# An antibody Fv against an Escherichia coli protein involved in colanic acid production

## The starting complex

The starting design was an antibody Fv whose long CDR-H3 lay along an Escherichia coli protein involved in colanic acid production, possibly represented here by a single domain. All structures and binding effects described below were predicted by computation, and none was measured.

Target sequence: MSNLDSGQLRPAGTVSATGASNLSDLEDKLAEKAREQGAKGYVINSAGGNDQMFGTATIYQITPPT

Starting design: VH: QVQLQESGPGLVKPSETLSLTCTVSGGSISSGTDYWGWIRQPPGKGLEWIGSISYRGSTEYNPSLKSRVTISVDTSKNQFSLKMNSMTAADTAVYYCAREIVESDSRGIFFFPDAFDYWGQGTLVTVSS VL: QSALTQPPSVSGAPGQRVAISCTGSSANIGAGDYVHWYQQLPRTAPKLLIYGNSNRPSGVPDRFSGSQSGTSASLVITGLQPEDEADYFCQSFDDSLKAEVFGTGTKVTVL

This is the structural model for those sequences.
């Protein structure tokens, strides 16, 4: 099973990355920026460019119990 | 199929520095968003996370050990390494390297579950005077 | 005190059901941090058994299942087999310690 229980995750901001050599490199950069912010998840919003790729991701945090 | 292998000395004198290397085969540490971790287990006891590193060099350390631990990566050799300063008898343990997984759901959200799916066989490090 | 506490041992006869609790706090399991489970056979490395509370990696039998509720988690083994005799550890991230933490461990004995 590849799906995790994600119902407790909320959007908690955006990170960006530039200067990526390809899409995989951009994805790795965005994942690292998300993790550096303590995010528990992320989804890539945008990706552009060719040899100098750039993009953004929405980061997610766990929602504390109310 | 990813495989991990620890290497380094099995005996370290008190106050000296432990240096271990994990060699990854069957896959590249520079592909994907995986983190690569070190975990230790004193004989007959439980597991303790030491720290993790991405192939780009981004590190996370257990704060209880951070002052004396350095994790590094060498992507050209497909390896990552652990240095731990000021070793004492309390640091005697089996040291494991392992891969942290990243997962995605049906919505395309990537998660950092912090689970370790592939482990090395472990190497016993004894600290003795 | 360990952040994740497990019973030291549980036992069952072949074919029976055993459950292993992992008791955490509001700083880890209760904060929504995922729970993972590892099986460690004697003198071997841990093997990932359950991740993200309830997901089984490929190759893990469906007689192993995990669940989470409140500040605790549970690993259930149904149809207990002799080869299930091992140590079992839970794992979660602790937001206060800023660290991955492993449970105290449970030895499963097959009678």

Residues are numbered sequentially along each chain, not by an antibody convention. Binder residues are labelled VH or VL, and unlabelled residues belong to the target.

CDR-H1 and CDR-H2 faced a helix bearing Asp25, Asp28, Glu32 and Arg35. In CDR-H3, VH Phe110 and VH Phe112 formed backbone hydrogen bonds with Tyr42 and Lys40 of a target strand. The target's N-terminal loop ran between CDR-H3 and VL, with Leu4 surrounded by side chains that included VH Phe111, VH Pro113, VL Tyr34 and VL Tyr51.

## CDR-H3 and the surrounding loops

Round 1 changed VH Ile109 to Leu, which made an equivalent predicted binder relative to the starting design. The isoleucine had rested on Tyr60, whereas leucine also reached Gly41, Tyr42 and Val43 on the neighbouring strand. VH Phe111 lost touch with Leu9, however, which may have offset the wider coverage. The swap was not kept.

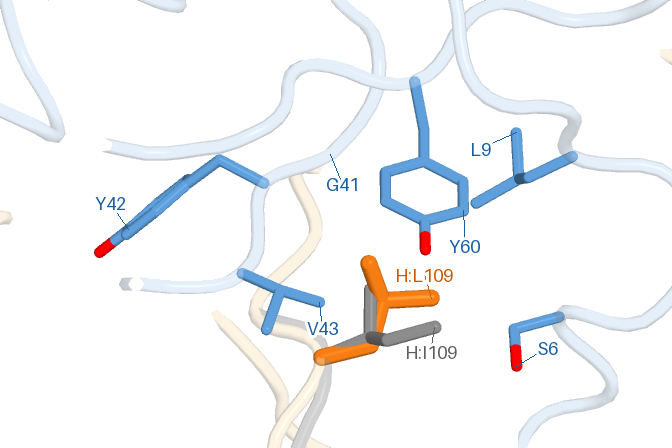
VH Ile109 to Leu near Gly41, Tyr42, Val43 and Tyr60, with the old side chain in gray, the new one in orange and target residues in blue. Throughout, dashed lines are the polar contacts of just the one model drawn; the text goes by what most predictions agree on, which may be fewer bonds.

In round 2, VH Pro113 to Lys was computed to be level with the best design so far and was set aside. Lysine still lay against Leu4, plausibly through its aliphatic stem. VH Glu103 left Leu4, and hydrogen bonds from VH Arg107 to Ser6 and from VL Tyr34 to the Asp5 backbone disappeared without evident cost.

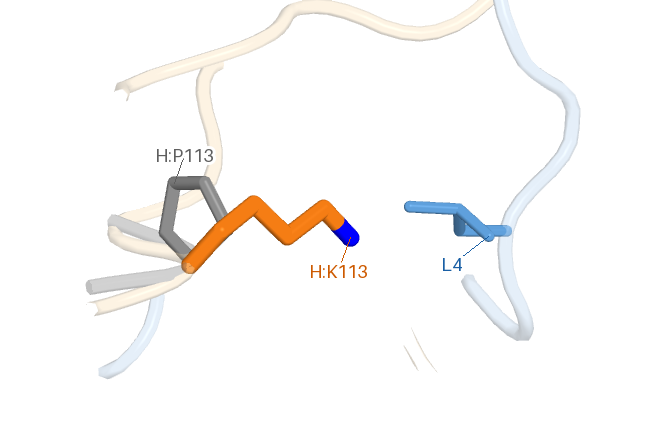
VH Pro113 to Lys beside Leu4.

Round 3 swapped VH Tyr35 to Phe, which held predicted affinity at the baseline of the best design so far. Either ring lay against Arg35 of the helix, suggesting that the hydroxyl contributed little. VH Ile109 also picked up Gly41, but the tyrosine was retained.

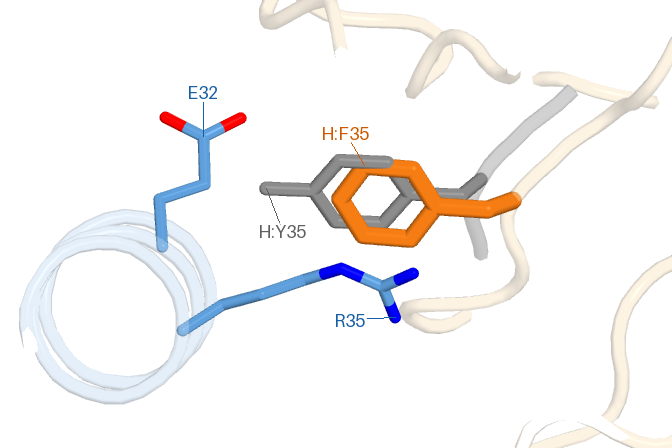
VH Tyr35 to Phe near Glu32 and Arg35.

Relative to the best design so far, VL Lys98 to Asn in round 4 gave a comparable predicted binder. Neither side chain at this CDR-L3 position engaged the target consistently. New contacts elsewhere, from VH Ser58 to Glu32 and VL Tyr34 to Ile62, brought no advantage, and the swap was dropped.

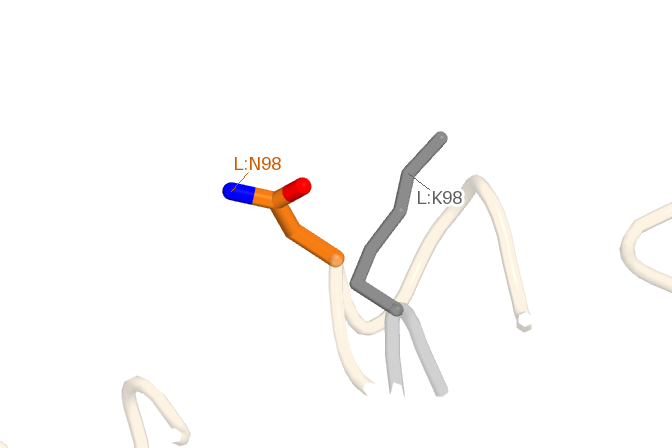
VL Lys98 to Asn, with no target residue close enough to be drawn.

In round 5, the prediction placed VH Gly108 to Leu alongside the best design so far. Glycine had only grazed Tyr42 and Val43, and leucine settled against Val43. That gain may have been cancelled as VH Ile109 left Tyr60 and hydrogen bonds from VH Ser54 to Glu32 and VH Arg107 to Ser6 lapsed. The starting design remained in place.

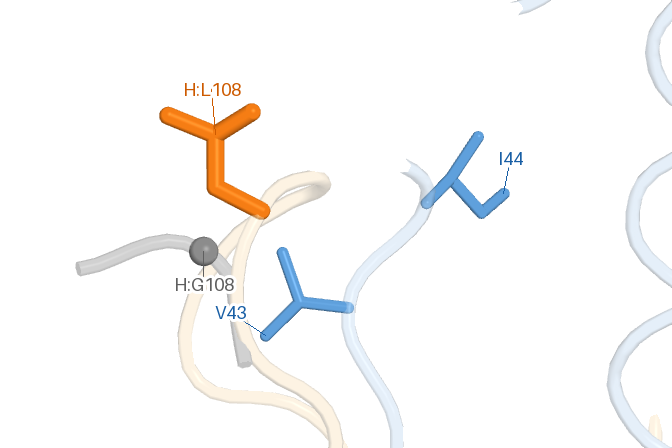
VH Gly108 to Leu near Val43 and Ile44.

## The strand surface and the helix

Round 6 changed VH Ile109 to Phe, raising predicted affinity above that of the best design so far. The ring kept Tyr60 and added Ser6, Leu9, Gly41 and Val43. VH Glu103 gained contact with Ser2, while VH Asp105 lost its hydrogen bond to Ser6. A broad aromatic side chain probably suited this largely nonpolar patch because it spanned both the strands and the N-terminal segment, which neither isoleucine nor leucine had done. The swap was carried forward.

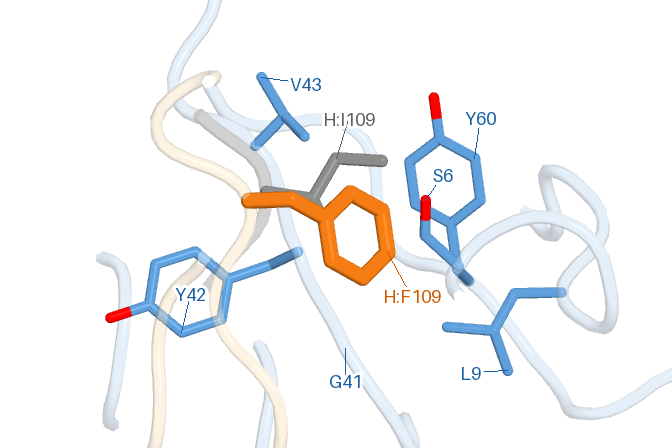
VH Ile109 to Phe among Ser6, Leu9, Gly41, Val43 and Tyr60.

Round 7 combined VH Glu100 to Asp with VH Phe109 to Ile, making a poorer predicted binder than the best design so far. Aspartate preserved the salt bridge to Arg35, and VH Asp114 formed another, but isoleucine reached only Tyr60. Since this reversed round 6, loss of the ring was the likelier cause, despite added hydrogen bonding to Ser6. Both swaps were discarded.

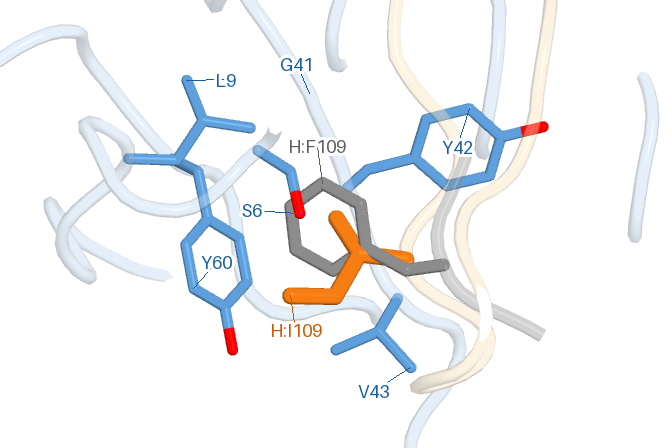
VH Phe109 to Ile near Ser6, Leu9, Gly41, Val43 and Tyr60.

In round 8, VH Gly108 to Tyr with VL Tyr34 to Ile was computed to fall below the best design so far, and was rejected. Previously the glycine had skimmed the strand, and VL Tyr34 had touched Leu4 and Ile62. The variant could not be placed reliably on the target, so its contacts offered no explanation and neither swap could be singled out.

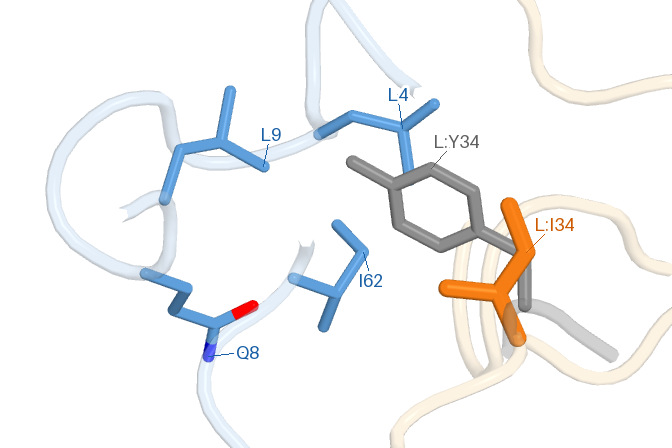
VL Tyr34 to Ile near Leu4, Gln8, Leu9 and Ile62.

Round 9 paired VH Ser58 to Arg with VH Glu100 to Asp and increased predicted affinity over the best design so far. Serine had touched only Glu32, whereas arginine extended along the helix to form a salt bridge with Glu36, despite lying near the positive Arg35. VH Asp100 maintained the bridge to Arg35, joined by VH Asp114. Better charge matching was a plausible explanation, but neither swap was tested alone. Both were carried forward.

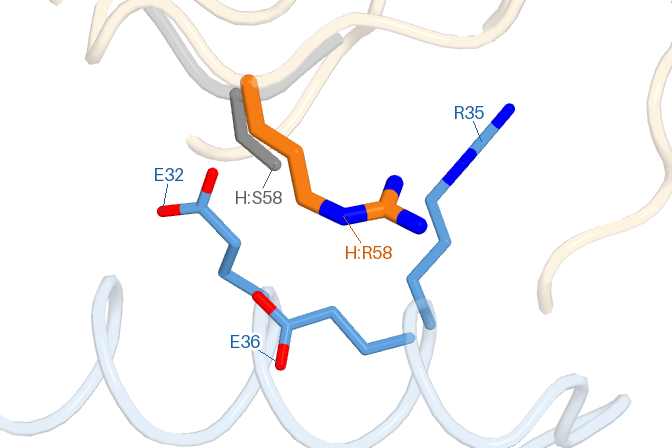
VH Ser58 to Arg beside Glu32, Arg35 and Glu36.

## The N-terminal loop and the VL side

Relative to the best design so far, VH Phe111 to Val in round 10 produced a weaker predicted binder. The ring had covered Ser2, Leu4, Asp5, Ser6 and Leu9, but valine reached only Leu4 and was presumably too short to support this stretch. VH Phe109 also lost Leu9, and the bridge from VH Arg58 to Glu36 broke. Phenylalanine was retained.

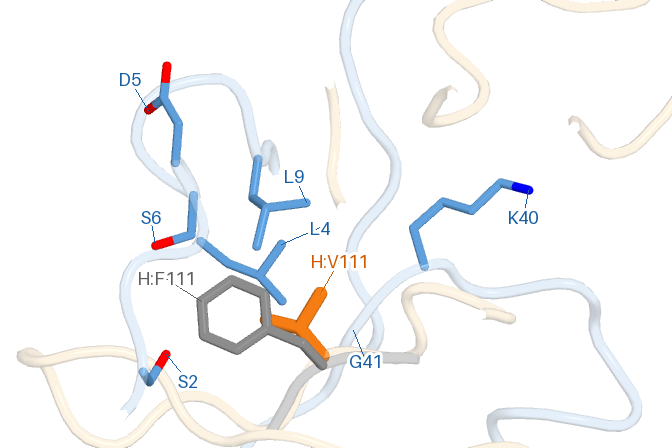
VH Phe111 to Val near Ser2, Leu4, Asp5, Ser6 and Leu9.

In round 11, the prediction placed VL Glu100 to Ala above the best design so far, and the swap was adopted. Neither residue at this CDR-L3 position held a persistent target contact. Nearby VL Asp95 gained a salt bridge to Lys40, while VH Phe111 lost Asp5 and VH Asp114 released Arg35. Removing a neighbouring negative charge may have helped VL Asp95 engage the lysine, although the contacts did not establish this.

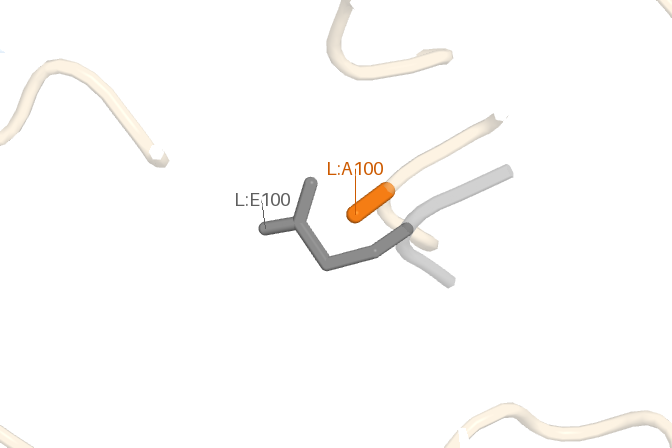
VL Glu100 to Ala, with no target residue within drawing range.

Round 12 applied VH Phe111 to Val to this new baseline, where it lowered predicted affinity and was not kept. Valine held Leu4 but gave up Ser6 and Leu9, and VH Phe109 lost Ser6, Gly41 and Val43. The two rings thus appeared to support each other across the patch.

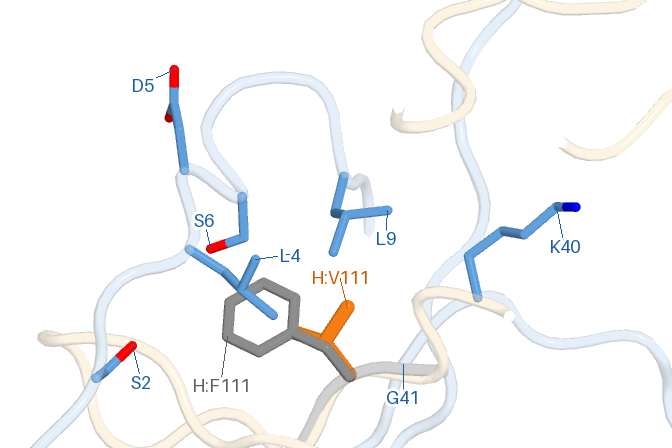
VH Phe111 to Val beside Leu4, Ser6, Leu9 and Gly41.

Round 13 combined VH Glu103 to Lys with VL Tyr34 to Asp, making a far poorer predicted binder than the best design so far. Lysine lost the glutamate's hydrogen bond and packing with Ser2. Aspartate still touched Leu4, but exchanged the tyrosine's hydrogen bond to the Asp5 backbone for bonds to Ser2 and the Asn3 backbone. VH Pro113 also lost Leu4, and VH Phe111 lost Ser6. A charge beside the leucine and a disturbed grip on the loop could both have contributed. The pair was rejected.

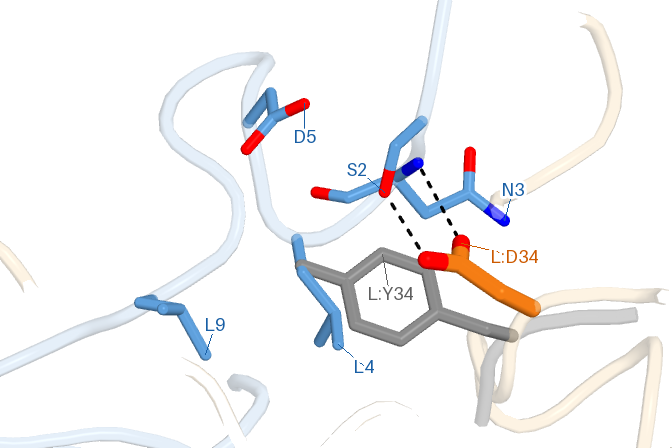
VL Tyr34 to Asp near Ser2, Asn3, Leu4 and Asp5.

In round 14, VH Ser106 to Asp with VH Phe111 to Val was computed to lie below the best design so far. Serine and aspartate alike only brushed Met1, while valine again lost Ser6 and Leu9. The valine alone could account for the decline, with no sign of rescue by aspartate, and neither was kept.

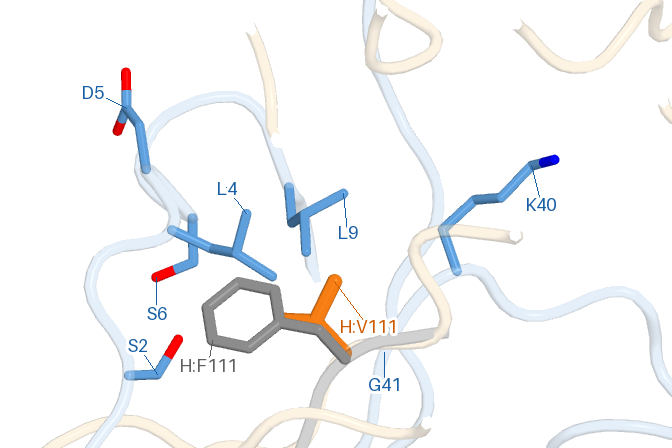
VH Phe111 to Val near Leu4, Ser6 and Leu9.

Round 15 swapped VH Ser104 to Met, leaving predicted affinity at the baseline of the best design so far. Both residues bonded to Ser2 from backbone to backbone, which probably explained why the side chain mattered little. Serine was retained.

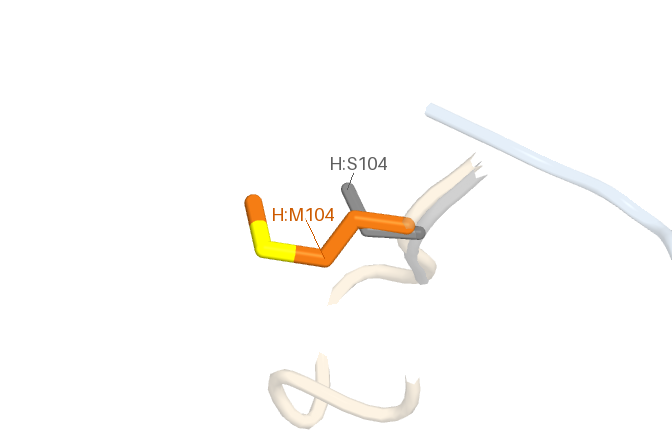
VH Ser104 to Met, with no target residue near enough to be shown.

Round 16 joined VH Phe111 to Val with VL Tyr34 to Asp, giving a poorer predicted binder than the best design so far. Valine reached only Leu4, and aspartate bonded to Ser2 in place of the Asp5 backbone. VH Pro113 again left Leu4, and VH Phe109 lost Val43. Because valine was already unfavourable alone, the aspartate's share remained uncertain. Both swaps were dropped.

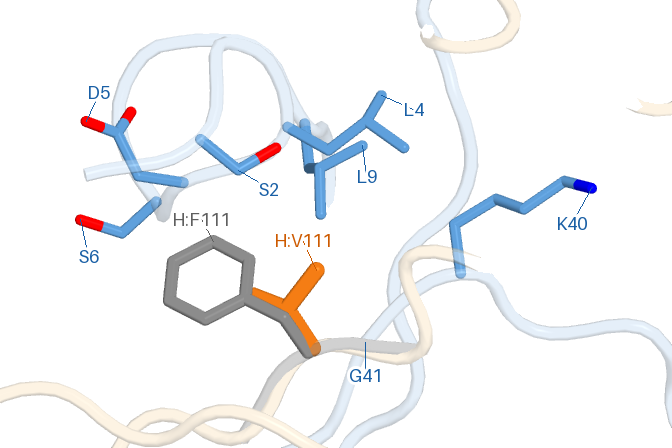
VH Phe111 to Val near Ser2, Leu4, Asp5, Ser6 and Leu9.

## The junction of helix and strand

In round 17, the prediction placed VH Phe112 to Arg far below the best design so far, and the swap was rejected. The ring had nestled among Ala34, Arg35, Lys40 and Tyr42. Arginine preserved the backbone bond to Lys40, but its side chain lay only against the like-charged Arg35. Repulsion and lost nonpolar packing probably acted together. The disturbance spread along the helix, where VH Tyr35, VH Tyr55 and VH Arg56 lost packing that new salt bridges to Asp28 and Arg35 did not make good.

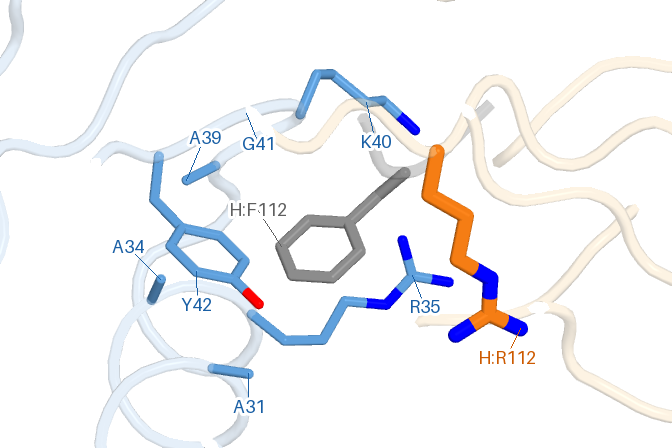
VH Phe112 to Arg among Ala34, Arg35, Lys40 and Tyr42.

## What the target wants from a binder

The best design overall came from round 11 and carried VH Ser58 to Arg, VH Glu100 to Asp, VH Ile109 to Phe and VL Glu100 to Ala. It was predicted to bind far better than the start, with moderate confidence in the modelled interface.

Final design: VH: QVQLQESGPGLVKPSETLSLTCTVSGGSISSGTDYWGWIRQPPGKGLEWIGSISYRGRTEYNPSLKSRVTISVDTSKNQFSLKMNSMTAADTAVYYCARDIVESDSRGFFFFPDAFDYWGQGTLVTVSS VL: QSALTQPPSVSGAPGQRVAISCTGSSANIGAGDYVHWYQQLPRTAPKLLIYGNSNRPSGVPDRFSGSQSGTSASLVITGLQPEDEADYFCQSFDDSLKAAVFGTGTKVTVL

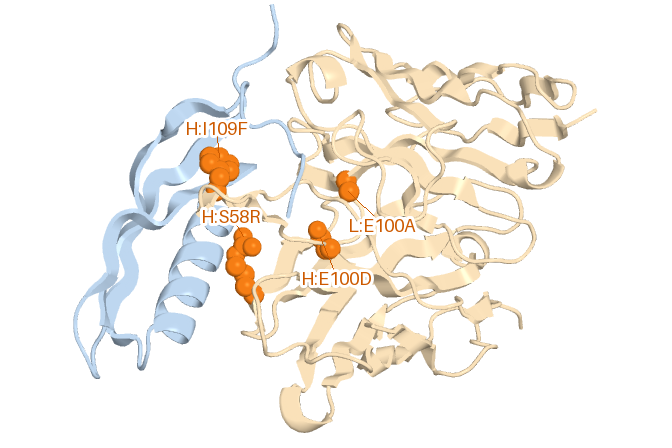
The whole final complex, with the target in pale blue, the binder in pale orange and side chains that differ from the start as orange spheres.

The predictions favoured an aromatic CDR-H3 paired through its backbone with Lys40 and Tyr42. Phenylalanine suited VH 109 between Leu9 and the strands, VH 111 against Leu4, Ser6 and Leu9, and VH 112 between helix and strand.

Around this core, they favoured complementary charges: arginine at VH 58 facing Glu36, together with aspartate at VH 100 facing Arg35, and acidic VL residues facing Lys40. Alanine was preferred to glutamate at VL 100, apparently indirectly. The single swaps tried at VH 35, 104, 108 and 113 and at VL 98 made little difference.

The predictions argued against smaller aliphatic residues at VH 109 or VH 111, and strongly against arginine at VH 112 beside Arg35. They also favoured keeping VH Glu103 and VL Tyr34 against the N-terminal loop, although those residues were only ever replaced in combination with another swap.